Mutations in a nanobody modelled against a Fulvivirga DUF2383 domain-containing protein

Target sequence: MNNKKTKIKQLIKKLKMAEEIYKRASIKVHDRPMTEYFAALANKKNGFIDTLVANSQLGQENVSIGVKDRFRVEMEKIGIEVNSILIRLNEFELMDFCIKREEELVSMYQNVLNEYDDQDFVEKMILDQLVYSKDILIRLNEKKDTYEYKY

Starting nanobody sequence: QVQLVESGGGLVQTGGSLRLSCAASGRVLILFAMGWFRQAPGKEREFVSSIYWYKRKTFYANSVKGRFTISRDNAKNTVYLQMNSLKAEDTAVYYCAAANTPTEDYDRPEKYNYWGQGTQVTVSS

In silico complex, binder last:
């Protein structure tokens, strides 16, 4: 197994974590525009996962029911872990948590990009997702400043 | 918004060395590349060297390969240009530049969105 597949799988796990975080955040916040924004982010991260699976040859390893069950269990564990963390946070702490997790995702994207040559269409997909992650960080930091103002 | 500040220019004799620094501040998270261009009087601004921020990759103009080295310090958001074996034809104003989009056109000045004020490098015999 080459280093690309390993790093893509790690990226998918981080993206799944981000999806679950934004799903929970959309339920937890009281501001309707933020609810809608977090829900849209969760949907976008799910789409990013689907795009990577479809285009990184991981989808061609659509194998026995045992492998599918391991993915499902791992995904459920991520959801449980995320929920246990977020239930303790107020809205300001939630914003910090989302920002830190998105920063980790940015670092993971950059780590994956070092495995690809220029002109690779998978690299272009990953780079487009990185651009989106950087935009998320900008918007979340702006919104966090608004929450501090309210207090 | 990104601000770039160069330092390290000066007067040096042929064969000498200088190290240029470029510190980036502001919304540095948006940056995908930083680099150096230079302009001698009466000439167009020309590419010297660049470094990507989203992966480990550097580029050099043919005229400076083997003599100049670009590097970065992520903690300080700073890019360095170590210039060795300087020649009279290296005399120019050196500009730091940064791009907020990922592009393979690393040597095209129009692909860079932010520019410093420039620092003079003069190589005399």
């Amino acid at each position: 197994m080459n280093n690309k597949k390993t790093k893509i799988k790690q990226l998918i796990k981080k993206l799944k974590m981000a999806e679950e975080i934004y799903k929970r955040a959309s339920i937890k916040v009281h501001d309707r525009p933020m609810t809608e924004y977090f829900a849209a982010l969760a949907n976008k991260k799910n789409g990013f996962i689907d795009t990577l699976v479809a285009n990184s040859q991981l989808g061609q390893e659509n194998v026995s029911i045992g492998v599918k069950d391991r993915f499902r269990v791992e995904m459920e564990k991520i959801g449980i872990e995320v929920n246990s963390i977020l239930i303790r946070l107020n809205e300001f702490e939630l914003m910090d948590f989302c920002i830190k997790r998105e920063e980790e995702l940015v670092s993971m994207y950059q780590n994956v990009l070092n495995e690809y040559d220029d002109q690779d269409f998978v690299e272009k997909m990953i780079l487009d997702q990185l651009v989106y992650s950087k935009d998320i960080l900008i918007r979340l930091n702006e919104k966090k400043d608004t929450y501090e103002y309210k207090y | 918004q990104v601000q770039l500040v160069e330092s390290g220019g000066g007067l040096v004799q042929t064969g000498g060395s200088l190290r240029l620094s470029c510190a980036a501040s502001g919304r540095v998270l948006i940056l995908f590349a930083m680099g150096w261009f230079r302009q001698a009087p009466g000439k167009e601004r020309e590419f010297v060297s660049s470094i990507y921020w989203y992966k480990r990759k550097t580029f050099y103009a043919n005229s400076v390969k083997g003599r100049f080295t670009i590097s970065r310090d992520n903690a300080k958001n700073t890019v360095y240009l170590q210039m060795n074996s300087l020649k009279a034809e290296d005399t120019a104003v050196y500009y730091c530049a940064a791009a907020n989009t990922p592009t393979e056109d690393y040597d095209r000045p129009e692909k860079y969105n932010y520019w410093g004020q420039g620092t003079q490098v003069t190589v005399s015999s």

The site was a largely helical surface of the target, where Leu127, Val131, Leu137 and Ile138 offered nonpolar contacts around Lys134. The binder's CDR1 lay along this stretch, with CDR3 alongside, while CDR2 reached the target's acidic Asp118 and Glu123. Residues are numbered sequentially along each chain, not by an antibody scheme. No binder was made or assayed; all structures and binding effects are computed predictions.

(1) Introducing Ile30→Glu into CDR1 was predicted to improve binding. Isoleucine had packed against the target's Ile138, whereas glutamate only grazed it. The contacts did not explain the gain, although a polar residue may suit a partly exposed position. This mutant became the running best.

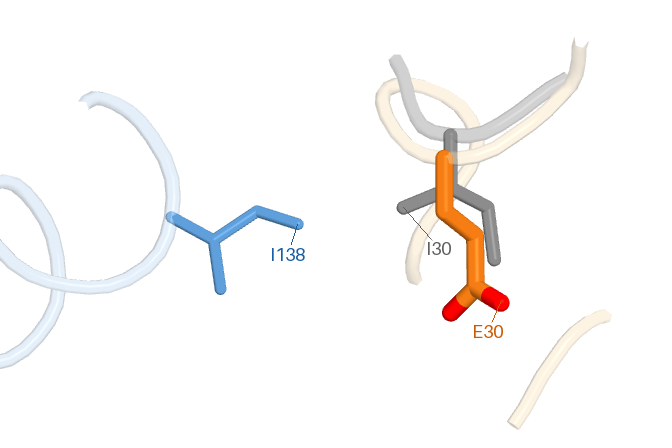
Ile30→Glu beside target Ile138, with the old side chain gray, the new one orange and target residues blue. Only one of the repeated predictions is pictured each time, with dashes for its possible hydrogen bonds; the text goes by what most predictions agree on, which may be fewer bonds.

(2) The Phe32→His + Tyr52→Leu + Arg56→Met mutant was predicted to bind worse. In CDR1, the more polar histidine gave up most of phenylalanine's packing against target Val131 and Lys134. In CDR2, Leu52 lost a marginal contact with target Asp118, and Met56 kept arginine's contacts with Asn114. The binder's Lys55 gained packing on Asn114, but it and Lys57 lost their salt bridges to Asp118. Weaker packing and lost charge pairing could both have contributed, and the mutant was dropped.

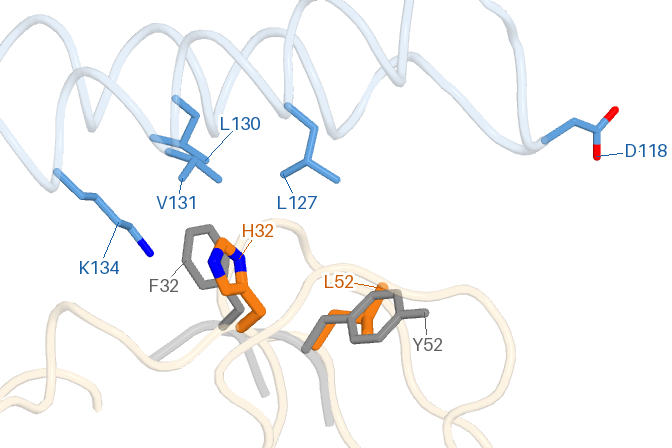
Phe32→His and Tyr52→Leu with target Asp118, Leu127, Val131 and Lys134.

(3) The binder carrying Phe32→Trp + Tyr54→Ile + Lys57→Arg outperformed the running best in predicted binding. Tryptophan's larger ring added target Leu127 and Leu130 to the contacts with Val131 and Lys134, plausibly covering more nonpolar surface. Ile54 left Leu127 for Gln110, Leu113 and Leu130, and Arg57 lost lysine's salt bridge to Asp118. The pose also shifted: the binder's Arg27 exchanged target Glu142 for Asp145, Leu29 reached Glu103, and Pro102 left Leu127. No single mutation could be credited, and all three were carried forward.

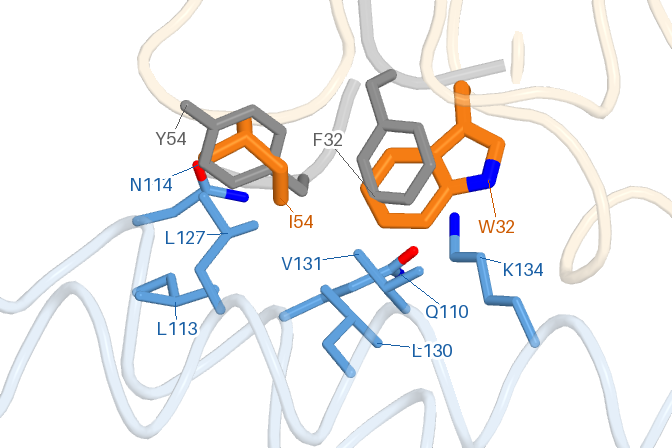
Phe32→Trp and Tyr54→Ile with target Gln110, Leu113, Leu127, Leu130, Val131 and Lys134.

(4) Lys55→Arg in CDR2 strongly disfavored binding in the model. Lysine had hydrogen-bonded to the target backbone at Leu113 and Tyr116 and formed a salt bridge with Glu123. Arginine kept the salt bridge and packed on Asp118, but lost those hydrogen bonds and a backbone bond to Asn114. Charge alone thus seemed insufficient, perhaps because the compact ammonium group fitted where a broad guanidinium could not. Lysine was retained.

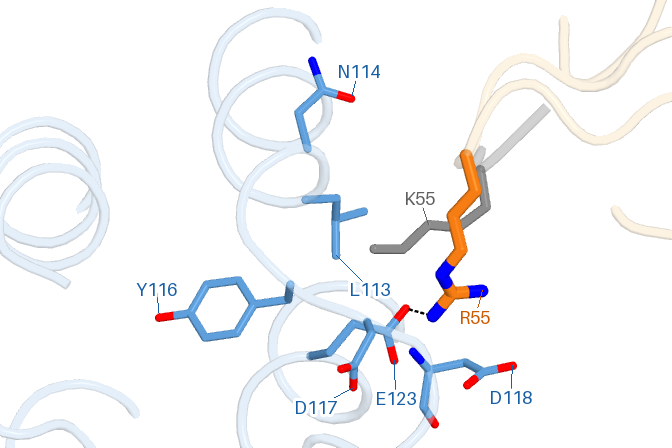
Lys55→Arg with target Leu113, Asn114, Tyr116, Asp118 and Glu123.

(5) With Trp32→Glu introduced, binding was expected to weaken greatly. The complex could no longer be modelled reliably, so the new contacts were unknown. Replacing the ring that covered target Leu127, Leu130 and Val131 with a carboxylate probably removed a hydrophobic anchor, a loss that nearby Lys134 did not offset. Tryptophan stayed.

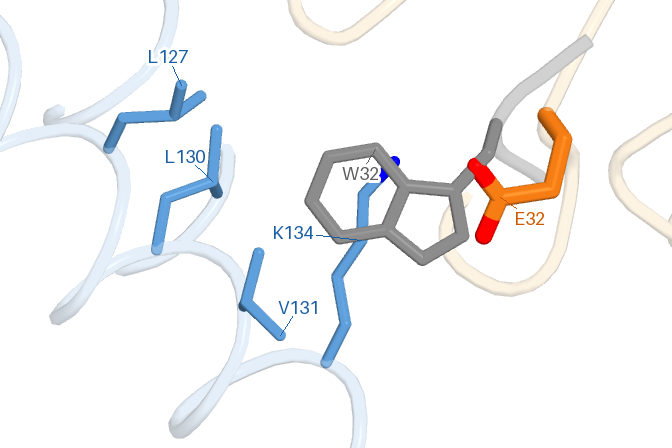
Trp32→Glu with target Leu127, Leu130, Val131 and Lys134.

(6) The Trp32→Thr + Pro102→Val mutant was predicted to bind far worse, and its placement was also uncertain. Threonine was probably too small to span the patch that tryptophan had covered. Pro102, in CDR3, had only brushed target Val131, but replacing it may have altered the loop's shape. The two effects could not be separated, and neither mutation was kept.

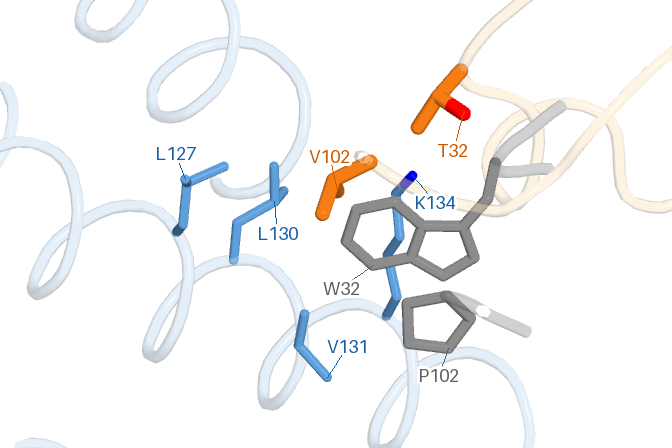
Trp32→Thr and Pro102→Val with target Leu127, Leu130, Val131 and Lys134.

(7) The binder carrying Ile54→Glu fell far short of the running best in predicted binding. Glutamate made a hydrogen bond to target Gln110 and a salt bridge to Lys134, but lay against Leu127 and Leu130 and lost isoleucine's contact with Leu113. Backbone-mediated hydrogen bonds from binder Leu29 to Lys134 and from Lys55 to Tyr116 also disappeared. The new polar contacts apparently did not repay these losses and the cost of placing a charge among leucines. Isoleucine was retained.

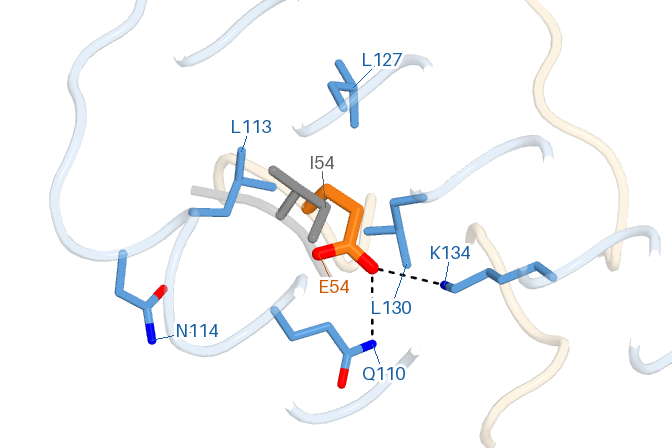
Ile54→Glu with target Gln110, Leu113, Leu127, Leu130 and Lys134.

(8) Leu29→Gln + Glu30→Ser + Leu31→Glu in CDR1 heavily disfavored predicted binding and left no dependable model of the complex. Both leucines had hydrogen-bonded to target Lys134 through their backbones, and Leu29 had packed on Glu103 and Val106. Glu30, in the running best, packed on Ile138 and hydrogen-bonded to Asn141. An all-polar segment may have lost both packing and the shape that presented its backbone to Lys134. The mutant was discarded.

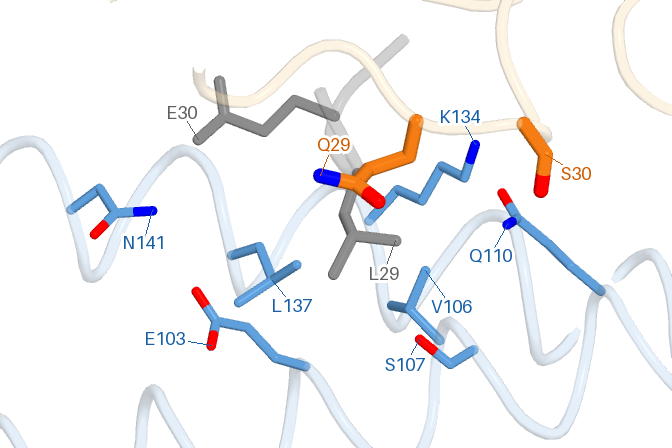
Leu29→Gln and Glu30→Ser, laid onto the earlier design's pose, with target Glu103, Val106, Lys134 and Asn141.

(9) Introducing Arg27→Asn + Leu31→Asn + Asn100→Met was predicted to weaken binding sharply, with no well-defined pose. Asparagine could not reproduce Arg27's salt bridge to target Asp145. The other mutations altered a residue bonded to Lys134 and a CDR3 residue packed on Ile138. Any of the three could have been responsible, and none was kept.

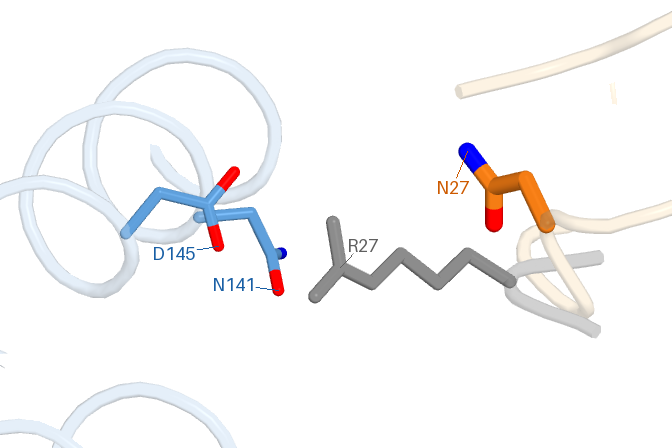
Arg27→Asn with target Asn141 and Asp145.

(10) The Leu31→Met + Ile54→Leu mutant was predicted to bind much worse and could not be placed with confidence. Both mutations preserved hydrophobicity, so shape may have mattered, either in supporting the backbone bond from position 31 to target Lys134 or in fitting position 54 against Gln110, Leu113 and Leu130. Every mutant at Leu31 had fared badly, though none changed it alone. The running best stood.

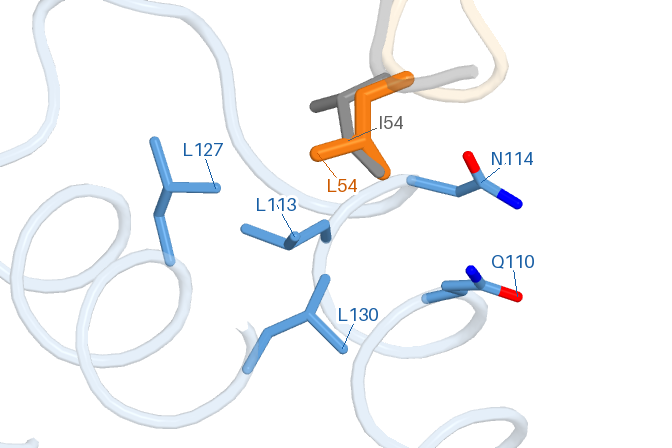
Ile54→Leu with target Gln110, Leu113, Leu127 and Leu130.

(11) The binder carrying Trp53→Leu + Ile54→Phe + Glu104→Gly roughly matched the running best in predicted binding. Position 53 barely reached the target with either residue, and position 104 made no stable contact. Phe54 packed on target Leu127, as the original tyrosine had, and the pose shifted back toward the earlier arrangement. The binder's Arg27 returned from Asp145 to Glu142, Arg56 regained a backbone bond to Asn114, and Leu29 left Glu103. Gains and losses apparently balanced, and the mutant was not adopted.

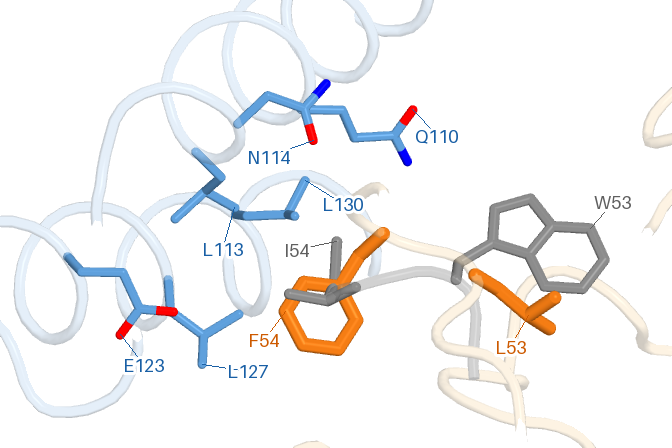
Ile54→Phe and Trp53→Leu with target Gln110, Leu113, Asn114 and Leu127.

(12) Leu29→Ile in CDR1 disfavored predicted binding. Isoleucine kept the backbone bond to target Lys134 and the packing on Val106, but lost contact with Glu103. Branching closer to the backbone probably made it a poorer fit, and leucine was retained.

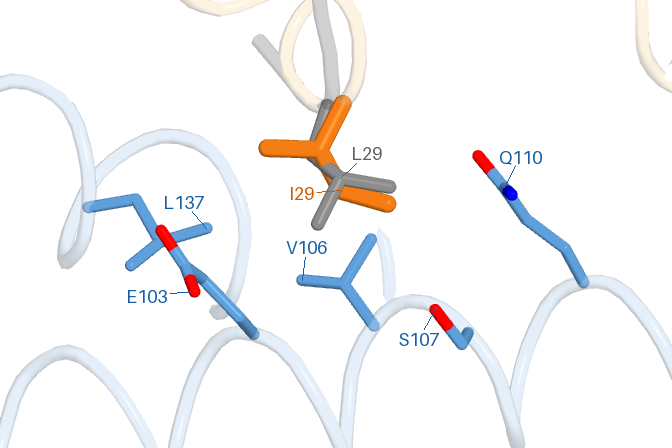
Leu29→Ile with target Glu103 and Val106.

(13) With Trp53→Leu + Pro102→Trp introduced, binding was expected to improve. Where proline had only skimmed target Val131, tryptophan packed on both Val131 and Leu127, extending coverage of the patch under the binder's Trp32. Leu53 gave up marginal contacts with target Gln110 and Asn114. The added packing was the likelier explanation, although Trp102 was not examined alone. Both mutations entered the running best.

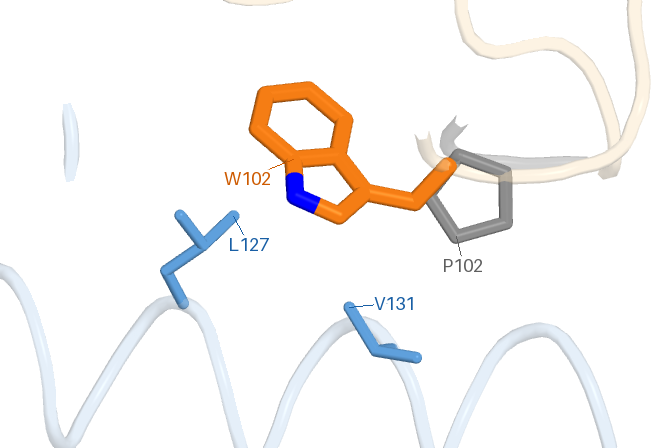
Pro102→Trp with target Leu127 and Val131.

(14) The Ile54→Tyr + Arg57→Ser + Asn100→Asp mutant was predicted to bind worse. Tyr54 kept target Gln110 but exchanged Leu113 for Leu127. Ser57 lost a salt bridge to Asp118 that arginine made in the running best, and Asp100 loosened the contact with Ile138. The binder's Lys55 also lost its bond to the Tyr116 backbone. These losses may have accumulated, and the mutant was set aside.

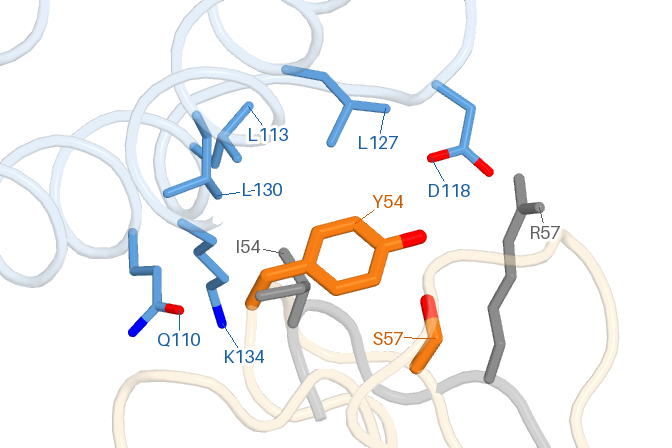
Ile54→Tyr and Arg57→Ser with target Gln110, Leu113, Asp118 and Leu127.

(15) The binder carrying Tyr52→Ile outperformed the running best in predicted binding. Neither residue made a lasting contact with the target, so any benefit was presumably indirect, perhaps through the conformation of CDR2. The mutation was kept.

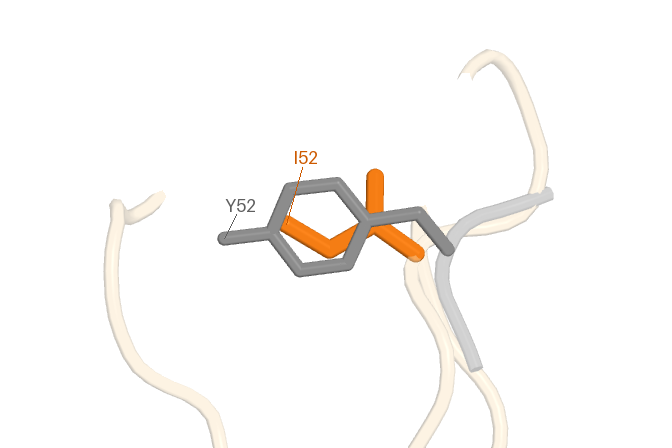
Tyr52→Ile, with no target residue close enough to be drawn.

Mutant 15 was the best design overall, with a confidently modelled interface and far better predicted binding than the starting nanobody. It carried Ile30→Glu + Phe32→Trp + Tyr52→Ile + Trp53→Leu + Tyr54→Ile + Lys57→Arg + Pro102→Trp.

Final nanobody sequence: QVQLVESGGGLVQTGGSLRLSCAASGRVLELWAMGWFRQAPGKEREFVSSIILIKRRTFYANSVKGRFTISRDNAKNTVYLQMNSLKAEDTAVYYCAAANTWTEDYDRPEKYNYWGQGTQVTVSS

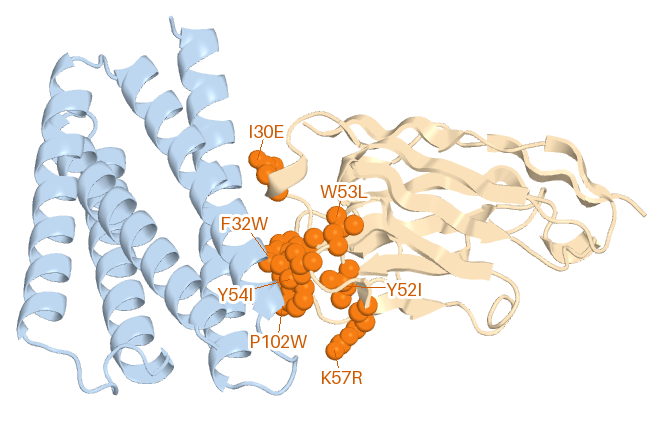
The final complex, with the target pale blue, the binder pale orange and side chains that differ from the start as orange spheres.

The predictions favored large aromatic side chains at binder positions 32 and 102, together covering the target's Leu127, Leu130 and Val131. Position 54 suited a nonpolar residue, with isoleucine packing on target Gln110 and Leu113, although a mutant containing phenylalanine did about as well. Position 55 called specifically for lysine, which joined the target backbone at Leu113 and Tyr116 to the acidic Asp118 and Glu123. In CDR1, the favored arrangement had Leu29 against target Glu103 and Val106, the backbones of Leu29 and Leu31 bonded to Lys134, Glu30 beside Ile138 and Asn141, and Arg27 paired with Asp145. The predictions argued against small or polar residues at 32, a negative charge at 54, and even the conservative replacements Lys55→Arg and Leu29→Ile.